User: The target is a YwqK family antitoxin from a Bacteroidota toxin-antitoxin system: MSIFRYDSRHKVVTFFLVAAAAAIGYYLNQRGQPTFDNGQVKRTGSVVNGRNQGRWTWYYPDGRKKMEGDFAGGKRTGRWITFDSNGDTLTVSMYRNDQLNGLHTDYGPDGRPTLSTNYVNDKPTGPVDPATQ
The starting design is a 66-residue minibinder: MRYDDLSEEEKAVFREHPEIVAEIAREMLRDNPGDSDAVNSALDALADVGMDPDGRRTPEMARALA

Modelled complex:
């Protein structure tokens, strides 16, 4: 029996990983705010009537920002930014009502945009030259 | 149990399958709009596997996988 005949083994392993990921997703839906082992909070922000509201920030374990953006009525809105571990910008995305709406821009190591894509309600409409942003 | 209560071995397994984690997180965000616990759990998971808030690989993560 060749290793190619054990493709069903890979499907079985993948199935259990998918099932485990689904179970963890359900479990995470039931939990509150966490901290890293060193006491650093993983995220900060306000909750109003059970919904995220205003500016929310996620952190690396050393306290540097990892990502941040705004919620309105529990939905992502406006500019959302991710950072690398050195504090440099990795991506900037525009949201409206929890959907990508506007530009999503990737940044290179030099801090300059490398790729911009325009979105309308989560649908990409095509790349945009980042130099004209 | 929160995502961050997982052992590092368990988290390492999920980091080997970031696209699966991203799909689950996107589903949670879509199906639970405005639920702070669900939204934060989804975004926590995305951040841990090197995804941005829309479930796409960040440039840093994409470079590490290449």
């Amino acid at each position: 029996m060749s290793i190619f005949r054990y493709d069903s083994r890979h499907k079985v392993v993948t199935f259990f990983l998918v099932a485990a990921a689904a179970a963890i997703g359900y479990y995470l839906n039931q939990r509150g705010q966490p901290t890293f082992d060193n006491g650093q909070v993983k995220r900060t922000g306000s909750v109003v009537n059970g919904r995220n509201q205003g500016r929310w920030t996620w952190y690396y374990p050393d306290g540097r920002k990892k990502m941040e953006g705004d919620f309105a009525g529990g939905k992502r809105t406006g500019r959302w930014i991710t950072f690398d571990s050195n504090g440099d910008t990795l991506t900037v995305s525009m949201y409206r009502n929890d959907q990508l709406n506007g530009l999503h821009t990737d940044y290179g190591p030099d801090g300059r945009p490398t790729l911009s894509t325009n979105y309308v309600n989560d649908k990409p409409t095509g790349p945009v030259d980042p130099a004209t942003q | 149990m929160r995502y961050d209560d997982l052992s590092e071995e368990e988290k390492a397994v999920f980091r080997e399958h970031p696209e699966i984690v991203a799909e689950i997180a996107r589903e949670m965000l879509r199906d639970n709009p405005g639920d702070s616990d669900a939204v934060n759990s989804a975004l926590d998971a995305l951040a841990d596997v090197g995804m941005d808030p829309d479930g796409r690989r960040t440039p840093e993560m994409a470079r590490a996988l290449a």
How does it sit?

Expert: Binder helix 3 lies against the target's strands, meeting W56, W58 and nearby R43. The following binder loop reaches target W80, L90 and Y95, while helices 1 and 2 rest on a target helix. Every structure and effect on binding here comes from computation, not experiment.

User: Binder D44, in helix 3, forms a salt bridge with target R43 and a hydrogen bond to W58. Is D44L predicted to be favourable or unfavourable for binding?

Expert: Unfavourable, and no reliable pose emerges. Leucine can make neither polar bond, which probably explains the loss.

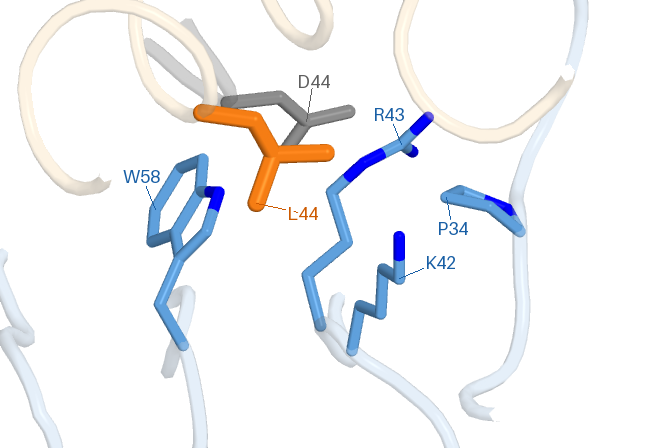
D44L overlaid on the earlier pose, with the old side chain gray, the new orange, and target P34, K42, R43 and W58 blue. These views use one predicted model apiece and draw its polar contacts as dashes; the text goes by what most predictions agree on, which may be fewer bonds.

User: D44F + R56S also replaces a loop arginine that hydrogen-bonds to target Y119. Does this candidate retain less predicted affinity than the start?

Expert: Yes, it retains less, and its placement is uncertain. Both substitutions remove bonding groups, so either could be responsible.

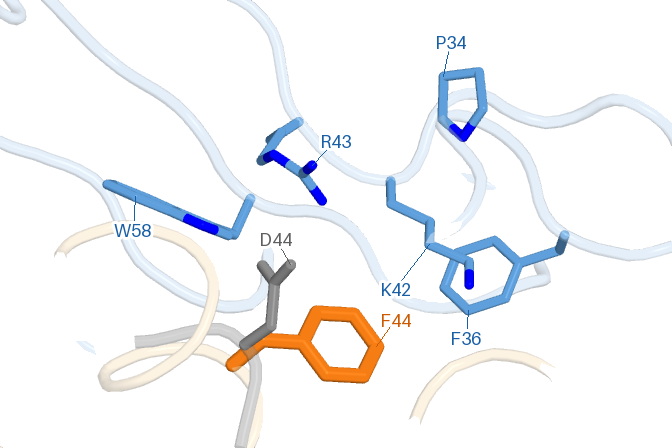
D44F near target P34, F36, K42, R43 and W58.

User: D44E + A45D lengthens the acid and adds another at a helix position without steady target contact. Evaluate the effect.

Expert: Predicted affinity decreases, with no dependable pose. Aspartate suits helices less well than alanine, but the two effects cannot be separated here.

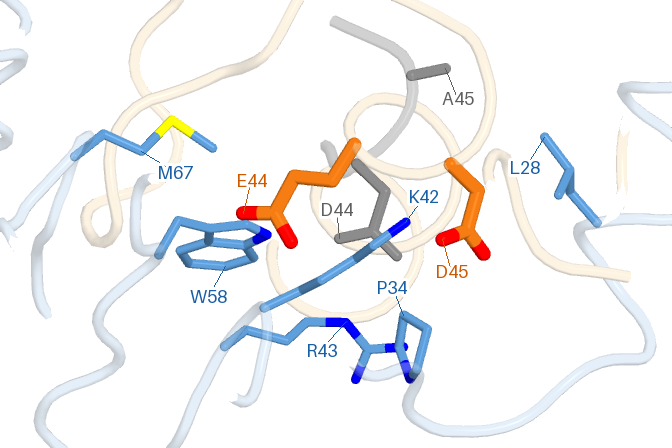
D44E + A45D overlaid on the earlier pose, near target L28, P34, K42, R43, W58 and M67.

User: Binder A47, in helix 3, touches target K66 and makes a backbone hydrogen bond with it. Does A47M leave modelled binding better or worse?

Expert: Better, so it is carried forward. The hydrogen bond is gone, but methionine lies against target W58, K66 and M67. Its flexible side chain likely covers nonpolar surface beyond alanine's reach.

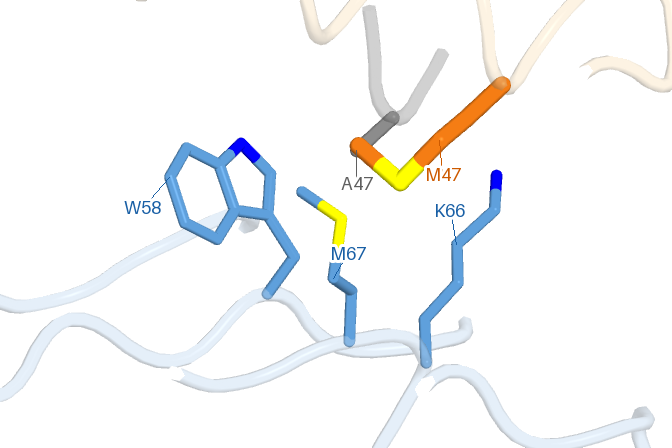
A47M near target W58, K66 and M67.

User: Binder L29, in helix 2, grazes target R76 and D98, and loop residue T58 grazes target L90. Is L29I + T58L favourable or unfavourable?

Expert: Favourable in the prediction, and both are kept. I29 remains peripheral, while L58 nestles against target T82 and L90. The pose shifts, bringing binder R30 to target D98 and D122. Added nonpolar packing plausibly helps, though neither substitution is isolated.

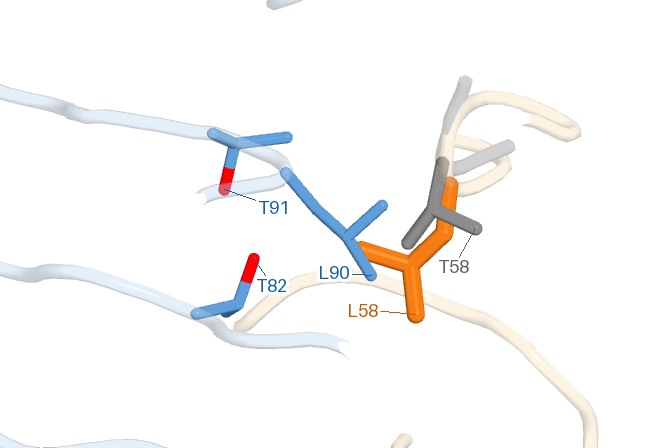
T58L near target T82, L90 and T91.

User: Binder V39, in helix 3, rests on target F71. Does V39R retain less predicted affinity than the best design so far?

Expert: Yes, far less. In a shifted pose, arginine still touches target F71 and pairs with D98, but also approaches positive R76. Its bulk and that repulsion may outweigh the salt bridge.

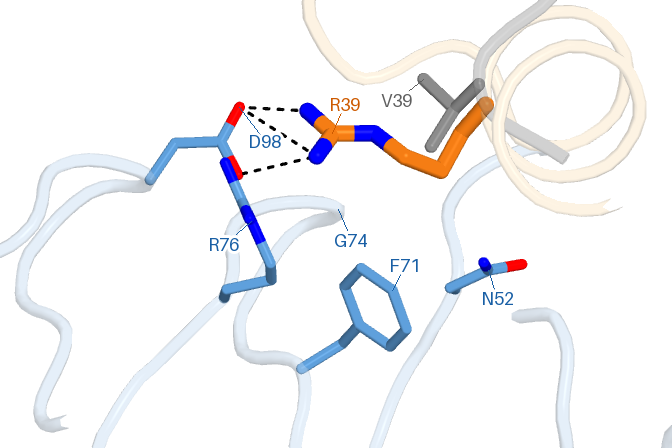
V39R near target N52, F71, G74, R76 and D98.

User: Binder V13, in helix 1, has no steady contact. Loop residue P53 touches target M67, W80 and T82, with a backbone hydrogen bond to R76. Evaluate V13T + P53V.

Expert: Computed affinity decreases. T13 stays uninvolved, and V53 trades target T82 for Y95 as the pose moves. Losing proline may loosen the loop, though V13T could contribute.

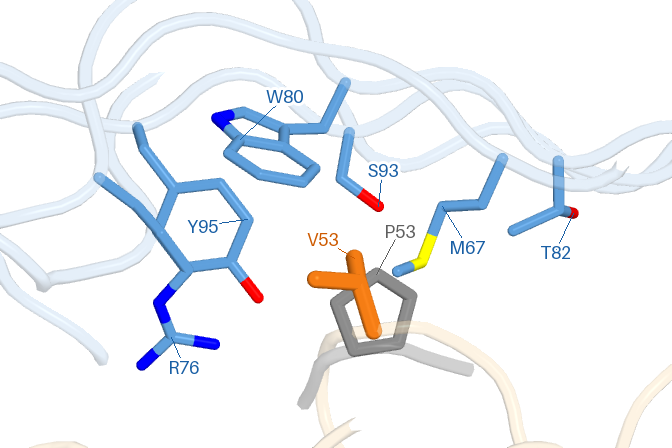
P53V near target M67, R76, W80, T82, S93 and Y95.

User: Binder R30, in helix 2, bonds to target D122 and the D98 backbone, near R76. Loop residue D52 skims target T91 and H104. Is R30H + D52L better or worse?

Expert: Predicted binding is far worse. L52 settles against target T91, but H30 only brushes target D98, and binder P53 and L58 lose some packing. Either lost arginine bonds or a disturbed loop could explain it.

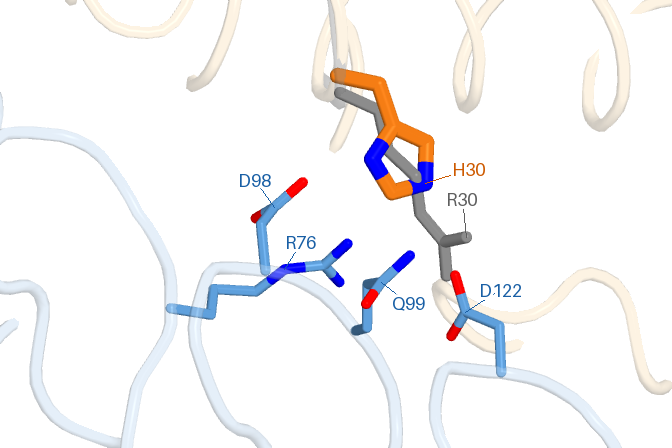
R30H near target R76, D98, Q99 and D122.

User: R30V + D44E replaces that same arginine and the acid bonded to target R43 and W58. Is it favourable or unfavourable?

Expert: Favourable for predicted binding, and both are kept. E44 preserves both bonds and adds packing against target R43 and W58, while V30 hardly reaches the target. The pose shifts, and binder F14 and I20 gain contacts on the target helix. Glutamate's reach and relief of repulsion from target R76 may both help. The earlier loss with D44E may therefore reflect A45D or the different background.

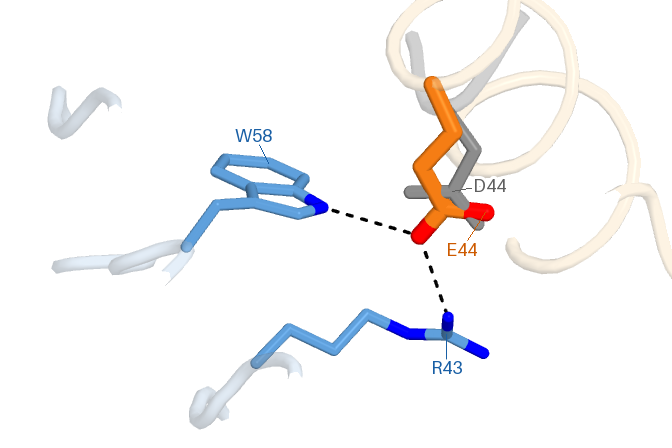
D44E near target R43 and W58.

User: Binder M47 touches target W58, K66 and M67, and binder R56 bonds to target Y119. Does M47V + R56K retain less predicted affinity?

Expert: Yes, it retains less. The binder shifts, V47 misses target W58, and K56 lies against target H104 and Y119 without the hydrogen bond. Shorter reach at either position is a likely cause.

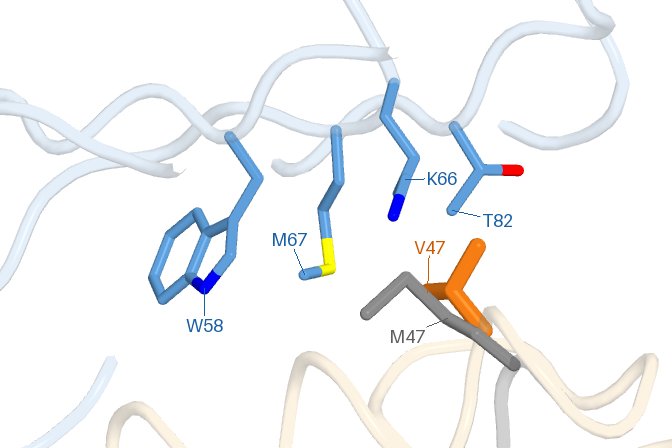
M47V near target W58, K66, M67 and T82.

User: Binder F14, in helix 1, touches target F15 and F16. S36, in helix 3, touches target V47 and hydrogen-bonds to G50 and N52. Evaluate F14L + S36A.

Expert: There is no discernible effect on predicted affinity, so neither is kept. L14 loses steady contact, and A36 loses the bond to target N52. The shifted pose may compensate, as binder N40 meets target W58 and binder E44 pairs with target K66.

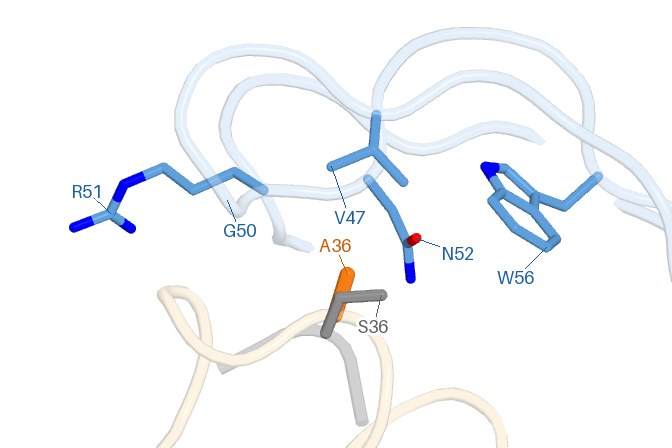
S36A near target V47, G50, R51, N52 and W56.

User: In the binder's loops, R2 sits near positive target R43, and E60 touches target L90. Is R2L + E60F better or worse?

Expert: Neither; modelled binding looks about equal, and the pair is set aside. L2 grazes target Y26 and R43, while F60 spreads across target D84, L90, G108 and P109. Binder L43 loses target M67, possibly offsetting any gain.

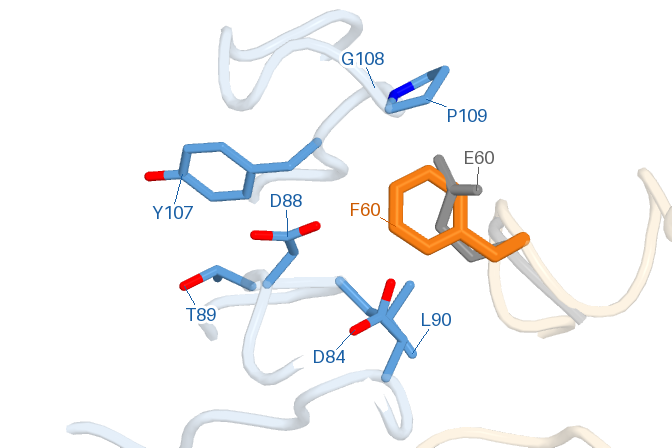
E60F near target D84, D88, T89, L90, Y107, G108 and P109.

User: Binder S36 meets target G50 backbone to backbone, beside V47 and N52. Is S36L favourable or unfavourable?

Expert: Strongly unfavourable in the prediction, with no trustworthy pose. Since alanine appears tolerated, leucine's bulk is a likelier cause than the missing hydroxyl.

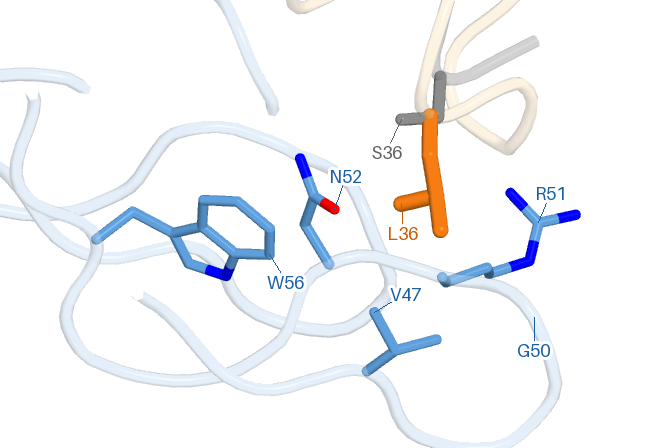
S36L near target V47, G50, R51, N52 and W56.

User: Binder R2 neighbours target R43. Loop residue D54 touches target L100 near D122 and makes a backbone hydrogen bond with Y95. Does R2V + D54E retain less predicted affinity?

Expert: Yes, it retains less. V2 touches target G32, while E54 keeps its neighbours but bonds differently to target Y95. These contacts do not clearly explain the loss.

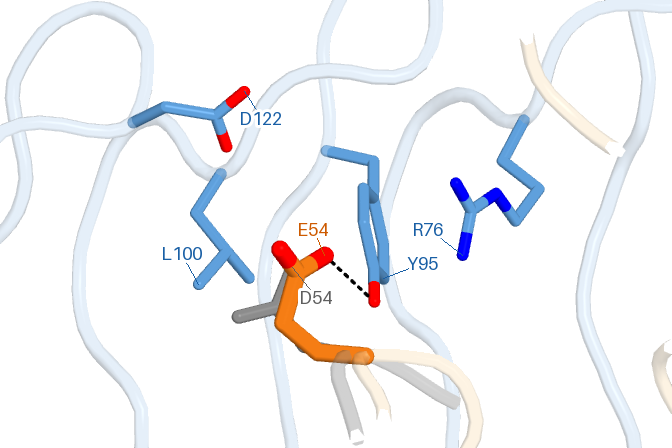
D54E near target R76, Y95, L100 and D122.

User: Binder M1, at the chain's tip, shares a backbone hydrogen bond with target A23, and binder I29 skims target R76 and D98. Evaluate M1Y + I29L.

Expert: Predicted affinity decreases sharply. Y1 touches target A23 without that bond, and L29 leans on target R76. The pose moves and binder F14 and I20 lose packing, suggesting a poorer fit against the target helix.

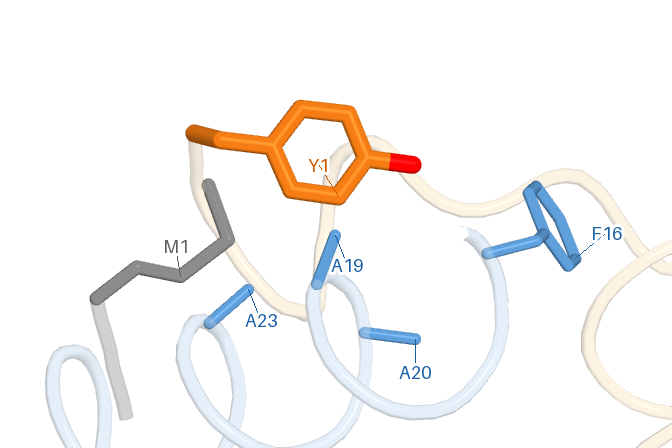
M1Y, with the old binder overlaid on the new pose, near target F16, A19, A20 and A23.

User: M1F alone replaces that residue bonded to target A23. Is it better or worse than the best design so far?

Expert: Worse, as modelled. F1 touches target F15, A19 and A22 but loses the backbone bond. Accommodating either aromatic ring may pull the terminus out of position.

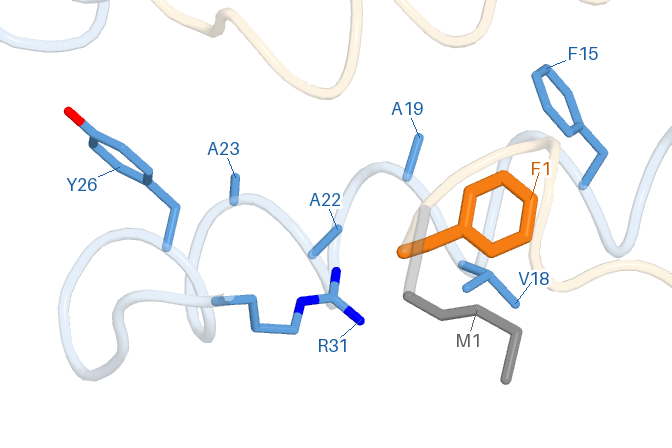
M1F near target F15, V18, A19, A22, A23, Y26 and R31.

User: Binder L43, in helix 3, touches target W58, M67 and W80, sharing the latter two with binder P53. Is L43Y + P53D favourable or unfavourable?

Expert: Very unfavourable for predicted binding, and the pose is unresolved. Tyrosine may crowd this nonpolar patch, and aspartate may bury a charge there.

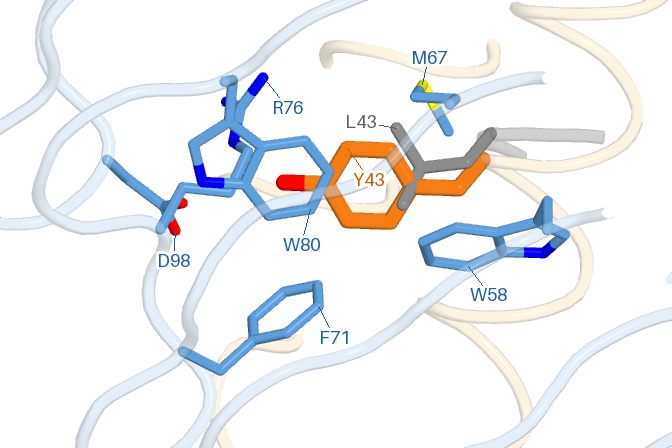
L43Y overlaid on the earlier pose, near target W58, M67, F71, R76, W80 and D98.

User: L43V + E44Q shortens that leucine and neutralises the acid bonded to target R43 and W58. Does this candidate retain less predicted affinity?

Expert: Yes, much less. In a shifted pose, V43 keeps only target W58, and Q44 merely touches target K42. Lost packing and the lost salt bridge could both matter.

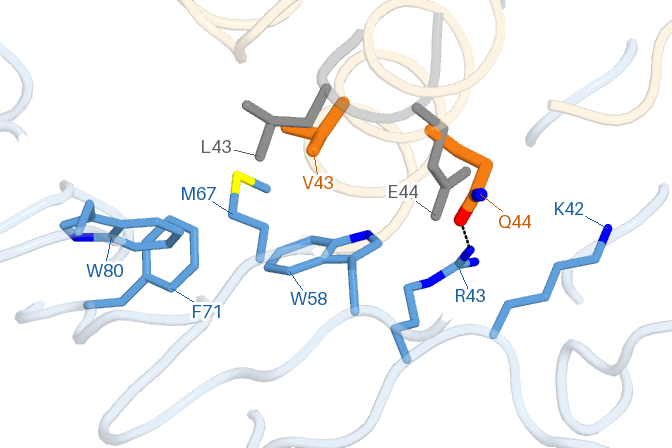
L43V + E44Q near target K42, R43, W58, M67, F71 and W80.

User: Binder E44 lies against target R43 and W58, and binder L58 against target T82 and L90. Evaluate E44D + L58T.

Expert: Computed affinity decreases. The pose shifts, D44 keeps its polar bonds without the packing, and T58 only skims target L90. Reduced packing at either site is a plausible reason.

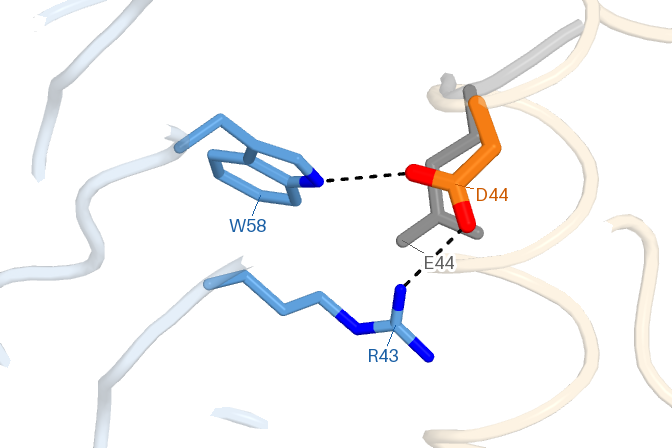
E44D near target R43 and W58.

User: Which design is best overall?

Expert: The one carrying L29I + R30V + D44E + A47M + T58L. Its interface is confidently modelled, and it is predicted to bind far better than the start.
Its sequence is: MRYDDLSEEEKAVFREHPEIVAEIAREMIVDNPGDSDAVNSALEALMDVGMDPDGRRLPEMARALA

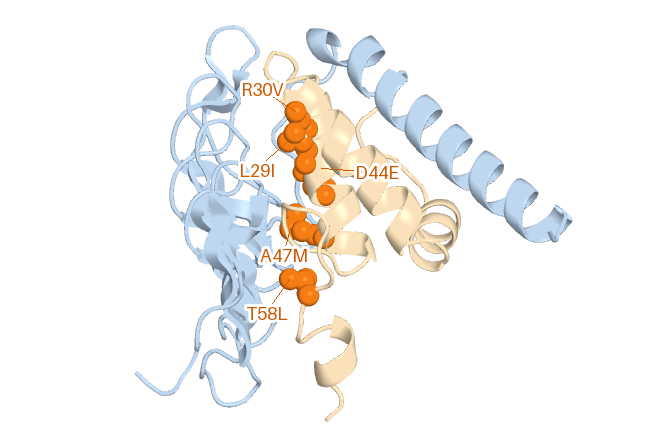
The final complex, with the target pale blue, the binder pale orange and the substituted side chains as orange spheres.

User: What does this target want from a binder?

Expert: The predictions favour nonpolar packing on target F71, W58, M67 and W80, supplied by binder V39, L43, M47 and P53. Among the gains, only methionine at 47 is isolated. Paired substitutions also support an acid at 44 facing target R43, apparently best as glutamate, and leucine at 58 against target T82 and L90. Binder I29 and V30 accompany gains but make little contact.

The predictions also favour keeping binder position 36 small and, less certainly, retaining D54 and R56 for target Y95 and Y119. They argue against arginine at 39, leucine at 36, aromatic rings at 1, uncharged residues at 44, and disturbing the packing at 43 and 53.